# Mutating a nanobody against an M48 family metallopeptidase

The target, an M48 family metallopeptidase from Moraxellaceae: MPSLLSQWQPKVGKKAAAIRLRQMSSRWGSCNTLSEKITLNTHLASYPLGCLAYVLVHELCHLYHANHSANFWKSVENAMPDYKYWHDLLK

The starting nanobody, numbered sequentially along its chain: QVQLQESGGGLVQAGGSLRLSCAASGNPDDLLFMGWYRQAPGKEREFVAAINYGGSTDYADSVKGRFTISRDNAKNTVYLQMNSLKPEDTAVYYCASIITGYWGQGTQVTVSS

The two are predicted to dock like this:
């Protein structure tokens, strides 16, 4: 996998079974926790590359925590300490 | 699927410049996030630069200020302008579709001291 993906999977500590791009109307990404497949929104191509990295990290963290608990956000921050900056750009 | 073909590599003296091109074809969604990677002999392939369809860029620290990635969306072509080249930049340079994982065959860049 290209460096962006290979950079972030080790930092999260989980590897997706597959990652794909799809146009999505209501979310920036999704993670099917049973199949471990991640989908990223093609509209991320209109945002800084840090936003793509953040959404990837976010969806990878769902392989640990299905919901957005405190532990989920700890996992995101551990992998990407500056995640809030990129998160705020996607609001 | 996606086809990527690099060109523009060659031999150049330290301090010189080269411009690499990557002609891309295939599913447009697979070409939204493009990048350049390089592999020196005996080393792992490393990230050099990335660009998305909207023009946002990112660079490895080792090339910031010297290399510029750009793209022409009408031609489906990605460029890497390499200035102030150093012997340490010697490598095979690969064009890639970052998320979807397609690679070109690579083009050799050799920087002599």
């Amino acid at each position: 996998m290209p460096s962006l993906l290979s950079q972030w999977q080790p930092k999260v500590g989980k590897k997706a079974a597959a990652i794909r791009l799809r146009q999505m109307s209501s979310r920036w990404g999704s993670c099917n926790t049973l199949s471990e497949k991640i989908t990223l929104n093609t509209h991320l191509a209109s945002y800084p590359l840090g936003c793509l990295a953040y959404v990837l990290v976010h969806e990878l963290c769902h392989l640990y925590h299905a919901n957005h608990s405190a532990n989920f956000w700890k996992s995101v921050e551990n992998a990407m300490p500056d995640y809030k900056y990129w998160h705020d750009l996607l609001k | 699927q996606v086809q990527l073909q690099e060109s523009g590599g060659g031999l150049v003296q330290a301090g010189g410049s080269l411009r690499l091109s990557c002609a891309a074809s295939g599913n447009p969604d697979d070409l939204l996030f493009m990048g350049w990677y390089r592999q020196a002999p005996g080393k792992e392939r490393e990230f050099v630069a990335a660009i998305n369809y909207g023009g946002s860029t990112d660079y490895a620290d080792s090339v910031k200020g010297r290399f510029t990635i750009s793209r022409d969306n009408a031609k489906n072509t990605v460029y890497l302008q390499m200035n102030s080249l150093k012997p340490e930049d010697t490598a095979v340079y690969y064009c890639a579709s970052i998320i979807t994982g397609y690679w070109g065959q690579g083009t050799q860049v050799t920087v002599s001291s």

All structures and binding outcomes here come from computer prediction, and none has been measured.

## Contacts from CDR2 and CDR3

N52E/G54F/T57I, in the binder's CDR2, is predicted to weaken binding greatly. In the starting design, N52 hydrogen-bonds to the backbone of target A45 and Y47, G54 makes a backbone hydrogen bond with A45, and T57 grazes target L49. The variant has no reliable placement. Added charge and bulk may disturb this close backbone approach, but no single mutation can be blamed.

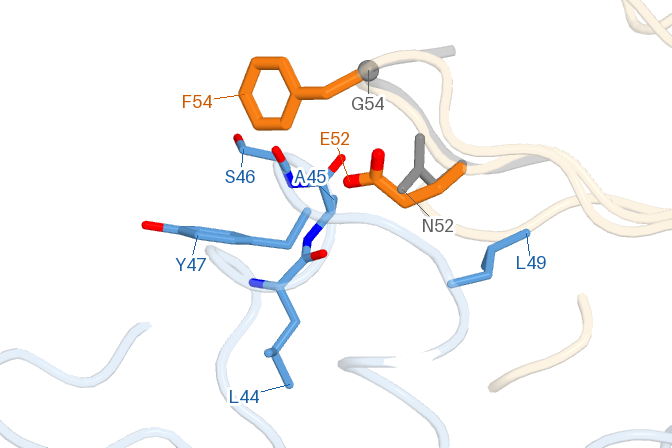
N52E and G54F laid onto the earlier pose near target A45, Y47 and L49, with old side chains gray, new ones orange and target residues blue, as in all close-ups. Throughout, dashed lines are the polar contacts of just the one model drawn; the text goes by what most predictions agree on, which may be fewer bonds.

In CDR3, T100L weakens predicted binding. The threonine only brushes target L21. Leucine seems a natural partner for that nonpolar residue, but the variant's position is uncertain, so contacts cannot explain the loss.

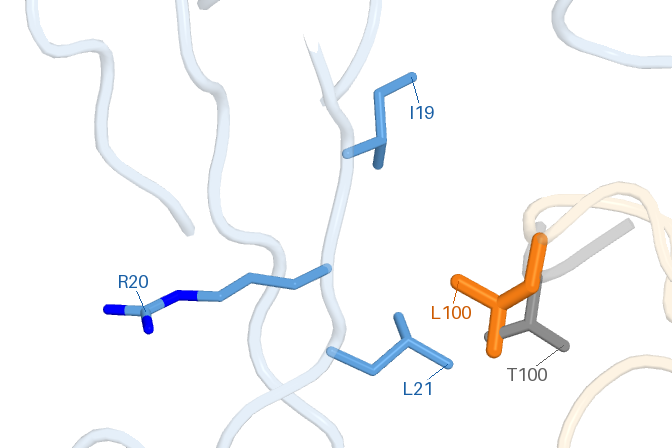
T100L beside target I19, R20 and L21.

A large drop in predicted binding follows D58T in CDR2. D58 has only marginal contact with target L49, and the variant yields no trustworthy complex. So faint a contact does not account for the drop.

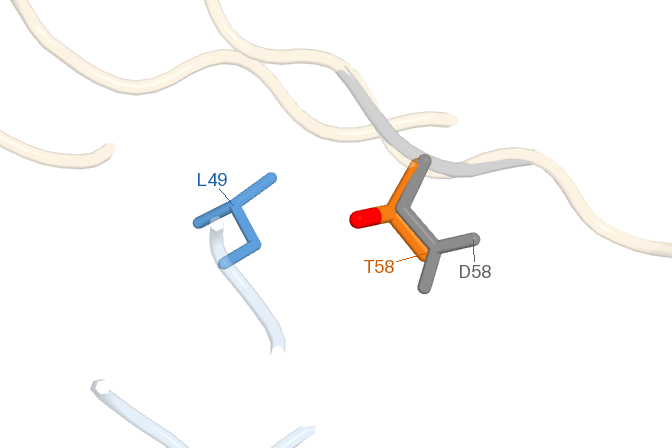
D58T laid onto the earlier pose near target L49.

S56I is predicted to weaken binding. The binder's S56 rests against target P48 and hydrogen-bonds to the backbone of L49. Isoleucine has no hydroxyl to offer that backbone, a plausible cause, although the variant cannot be placed with confidence. The starting sequence remains the working design.

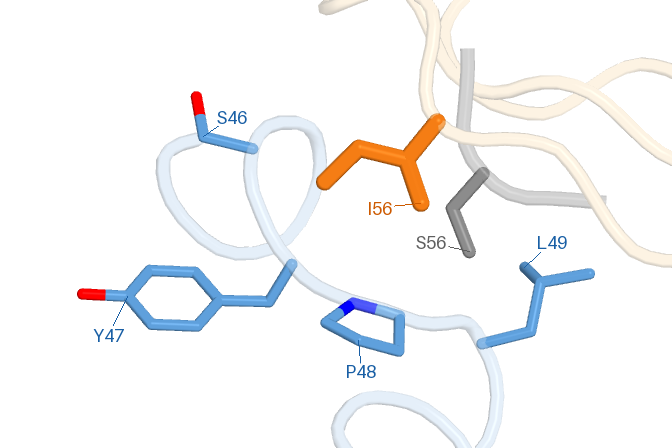
S56I beside target S46, Y47, P48 and L49.

## The CDR2 turn and binder position 101

N52S/G54N/G101D is predicted to strengthen binding and becomes the working design. The shorter S52 keeps the hydrogen bond to target A45 but gives up the one to Y47. N54 trades glycine's backbone bond for contact with target A45 and S46, including a hydrogen bond to S46. In CDR3, position 101 shifts from grazing target P2 to grazing S3. The binder's W103 also reaches S3, while its S56 leaves P48. The credit belongs to the set as a whole.

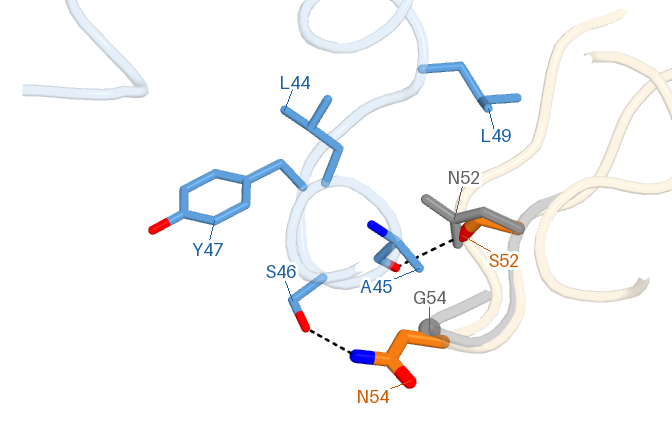
N52S and G54N near target A45, S46, Y47 and L49.

With Y53D, predicted binding weakens. Both the tyrosine and the aspartate make only glancing contact with target A45, so the contacts leave this result unexplained.

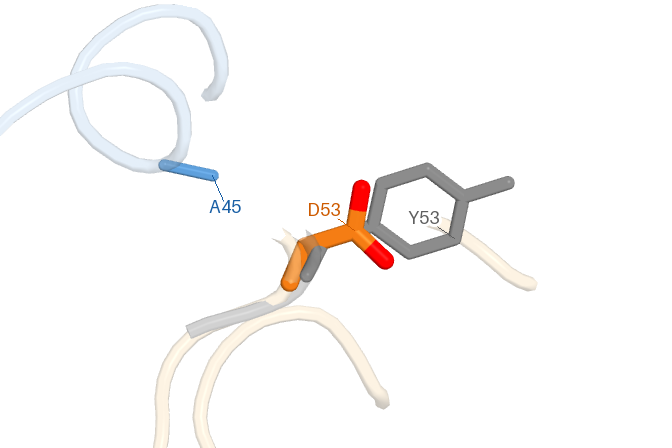
Y53D near target A45.

D101H is also expected to weaken binding. Histidine lies against target M1 and P2, where aspartate merely skimmed S3. In CDR2, S56 regains target P48 and N54 stops resting on A45. Extra contact at position 101 is no guarantee of improvement, and the lost negative charge may matter so near the start of the target chain.

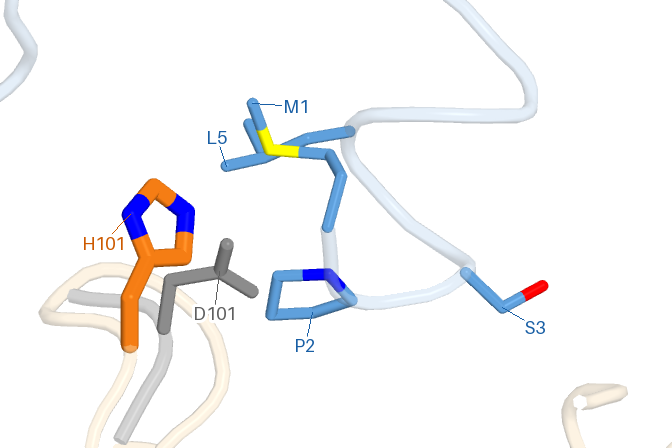
D101H beside target M1, P2, S3 and L5.

S52P lowers the predicted binding strength. Proline touches target A45 and L49 but cannot donate serine's hydrogen bond to the A45 backbone. The binder's N54 and G55 now bond to A45 through their own backbones, while S56 loses its bond to target L49. The rigid ring probably reshapes the turn, at a cost the new bonds do not repay.

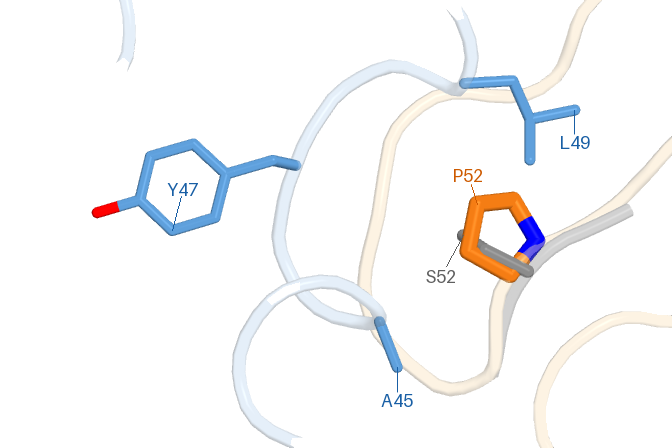
S52P beside target A45, Y47 and L49.

## The target's nonpolar surface around L21

F33I, in CDR1, is predicted to weaken binding sharply. The binder's F33 nestles among target L21, L44, A45, L49 and L52, and with isoleucine no dependable arrangement emerges. Being hydrophobic is apparently not enough here: a smaller, branched side chain probably cannot span the patch as the flat ring does.

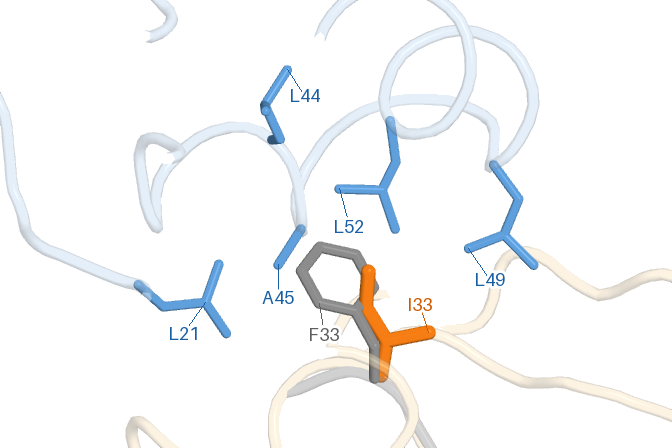
F33I laid onto the earlier pose among target L21, L44, A45, L49 and L52.

T100L, now made alongside N52S/G54N/G101D, is predicted to strengthen binding greatly and joins the working design. Where threonine just grazed target L21, leucine lies against both I19 and L21, plausibly burying more of this nonpolar strand. The binder's S52 gains contact with target L49, while I99 leaves target L52 and W103 leaves S3. The same mutation lowered predicted binding in the starting sequence, so its benefit depends on at least one of the intervening changes.

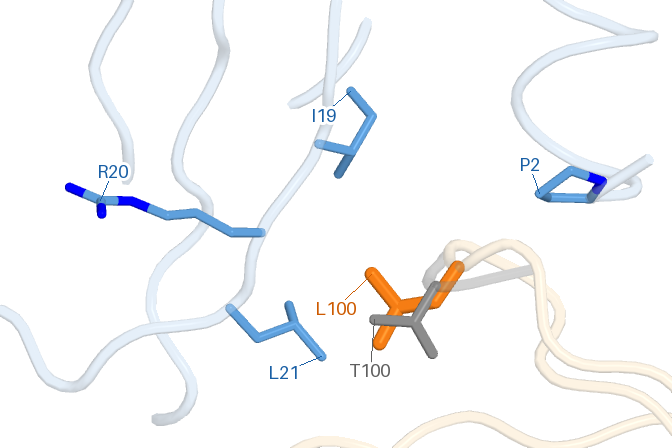
T100L with target P2, I19, R20 and L21.

## Binder position 52

S52T weakens binding in the prediction. Serine touches target L49, and threonine keeps that contact while also resting on A45 and hydrogen-bonding to its backbone. The framework's Y37 gains a bond to target P2. However, the binder's F33 loses contact with L49, and S56 loses its hydrogen bond there. The extra methyl group may be nudging these neighbours out of place.

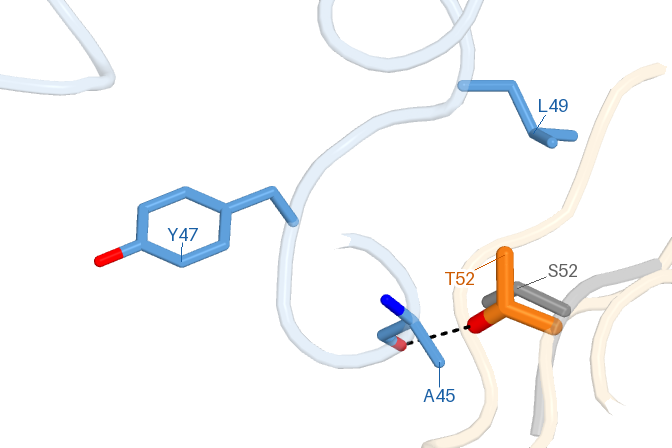
S52T beside target A45, Y47 and L49.

For S52D, the predicted weakening is severe. Serine's contact with target L49 gives way to a complex too uncertain to interpret. A carboxylate would probably sit poorly between a leucine side chain and backbone carbonyls, which cannot donate hydrogen bonds to it.

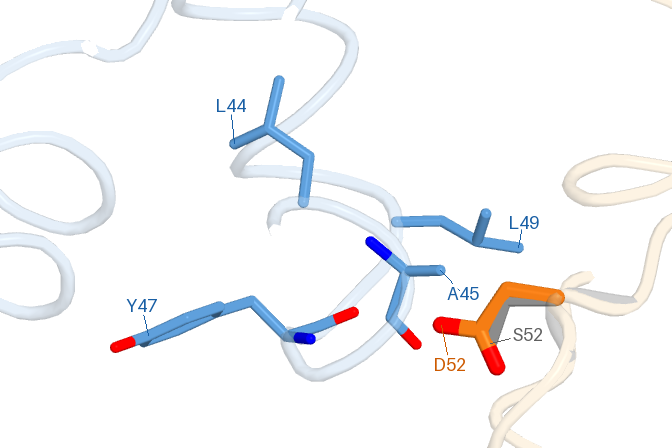
S52D laid onto the earlier pose near target L44, A45, Y47 and L49.

S52Y likewise is predicted to weaken binding greatly, and it leaves the binder's placement unresolved. Tyrosine retains a hydroxyl but carries it on a large ring, likely too much for the space serine occupies beside target L49.

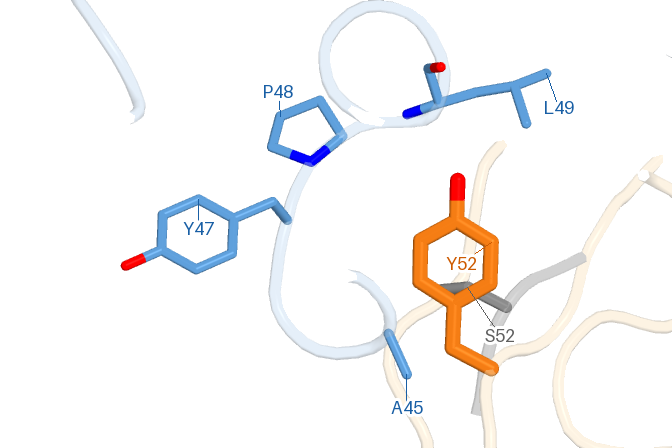
S52Y near target A45, Y47, P48 and L49.

## Binder positions 33 and 97

F33V brings a steep fall in predicted binding, with no credible docked structure. Valine is smaller still than isoleucine and would cover even less of the patch formed by target L21, L44, A45, L49 and L52. Both substitutions suggest that this site needs phenylalanine's breadth.

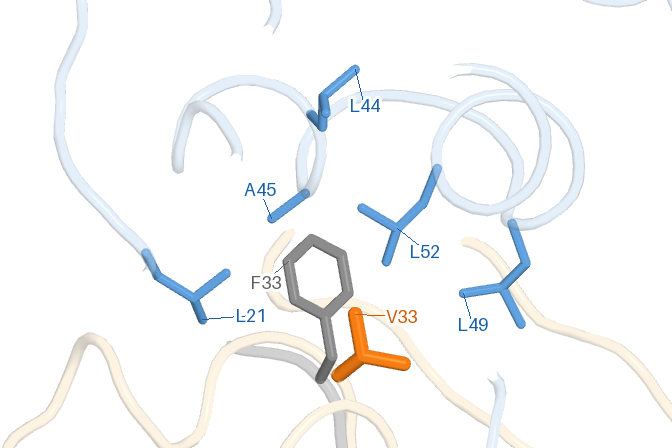
F33V among target L21, L44, A45, L49 and L52.

S97D, in CDR3, is predicted to weaken binding substantially. Serine only skims target P2, and aspartate makes no lasting contact with the target. The changes appear elsewhere: the binder's F33 loses target L21, D29 loses T42, and S52 shifts from L49 to A45, while Y37 picks up M1. A charge at the base of CDR3 may disturb how the loops sit.

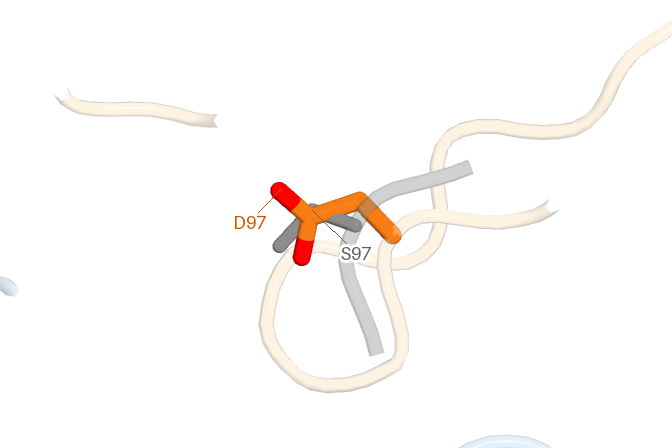
S97D, with no target residue close enough to be drawn.

## The CDR2 turn and the CDR3 tip

S52N/N54G/L100G is predicted to weaken binding greatly. CDR2 recovers its starting hydrogen bonds, from N52 to target A45 and Y47 and from G54 to A45. Glycine at 100, however, has no side chain to replace leucine against target I19 and L21. The binder's I98 also loses its backbone bond with target L4, and I99 loses L40. A loosened CDR3 is a reasonable suspect, though the mutations are not separated here.

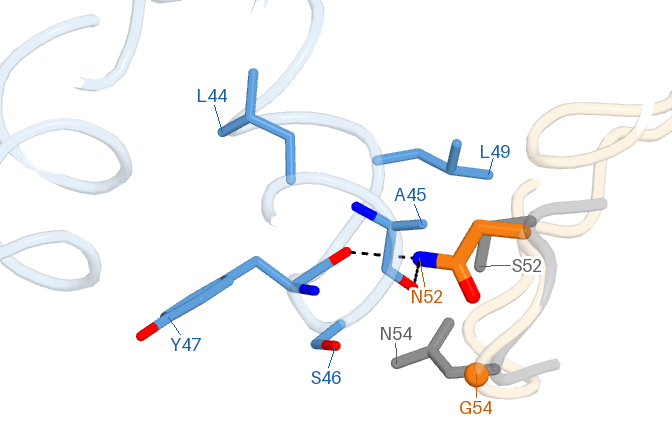
S52N and N54G, from the variant with L100G, near target A45, S46, Y47 and L49.

S52N/N54G/L100S produces another large predicted loss. CDR2 forms the same restored bonds, and serine at 100 finds no stable contact. Again the binder's I98 loses its bond with target L4, and I99 now lets go of both L4 and L40. Together, these variants suggest that leucine at 100 helps seat its CDR3 neighbours, although both also change CDR2.

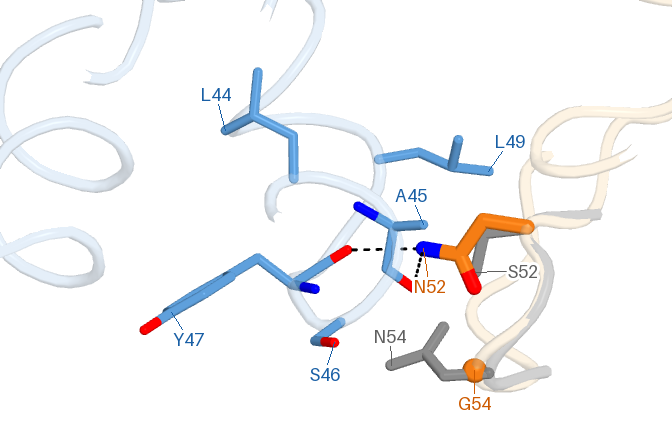
S52N and N54G, from the variant with L100S, near target A45, S46, Y47 and L49.

Predicted binding is far weaker with D29E/I51R/I99V. In CDR1, E29 touches target T42 as aspartate did, and in CDR2, R51 grazes target L49 as isoleucine did. The clearest change is at 99, where isoleucine reaches target L4, I19, L40 and L56 but valine meets only target L52. The shorter side chain may underfill this hydrophobic site, though the charge introduced at 51 could also contribute.

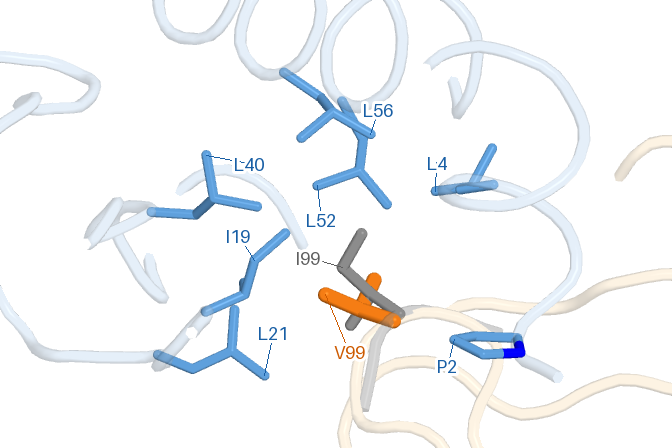
I99V among target L4, I19, L21, L40, L52 and L56.

N54G on its own is predicted to strengthen binding and is carried forward. Asparagine lay against target A45 and S46 and hydrogen-bonded to their backbone, whereas glycine makes a backbone-to-backbone bond with A45. The binder's S52 swaps its contact with target L49 for a hydrogen bond to A45, and S56 returns to P48. Glycine's flexibility probably lets the turn settle more comfortably. This also makes N54G an unlikely cause of the losses seen when it accompanied changes at 52 and 100.

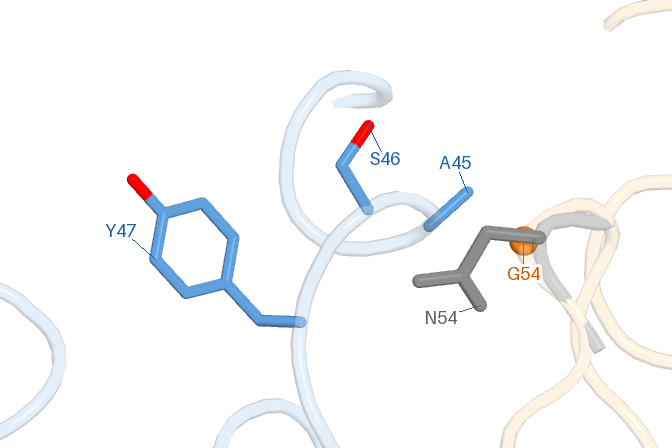
N54G beside target A45, S46 and Y47.

## The whole interface

The best design overall carries N52S/T100L/G101D. It is predicted to bind far more strongly than the start, with a confidently modelled interface.

Its sequence is: QVQLQESGGGLVQAGGSLRLSCAASGNPDDLLFMGWYRQAPGKEREFVAAISYGGSTDYADSVKGRFTISRDNAKNTVYLQMNSLKPEDTAVYYCASIILDYWGQGTQVTVSS

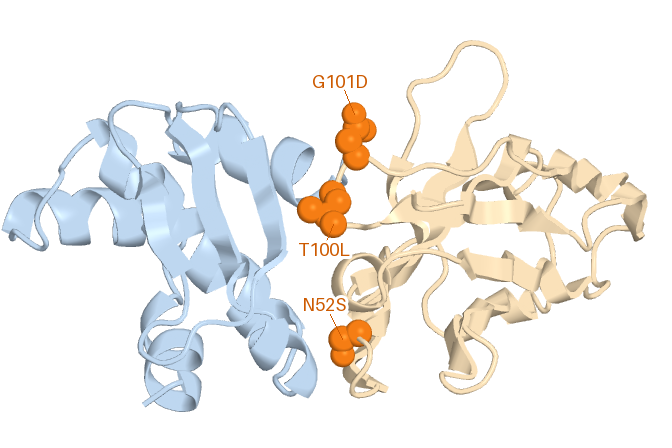
The final complex, with the target pale blue, the binder pale orange and the side chains that differ from the start as orange spheres.

## What this target wants from a binder

The predictions favor well-fitted hydrophobic side chains at the centre. Binder position 33 calls for phenylalanine across target L21, L44, A45, L49 and L52. In CDR3, I98 lies against target L4 and bonds to its backbone, I99 reaches L4, I19, L21, L40 and L56, and L100 covers I19 and L21. That leucine helps only in a suitable background, which in the best design includes S52 and D101.

Along target A45 to L49, the predictions favor small residues that hydrogen-bond to backbone: serine at binder position 52, glycine at 54 and serine at 56. At the rim, the binder's D29 and L32 meet target T42, while Y37, D101 and W103 engage target M1 to S3. Aspartate fares better than histidine at 101.

The changes to avoid, by these predictions, are smaller aliphatic residues at binder position 33, bulky, branched, rigid or acidic replacements for S52, isoleucine at 56 and, less certainly, shorter side chains at 99 and 100. Light contact does not make a position free to change, since Y53D, D58T and S97D all weaken predicted binding.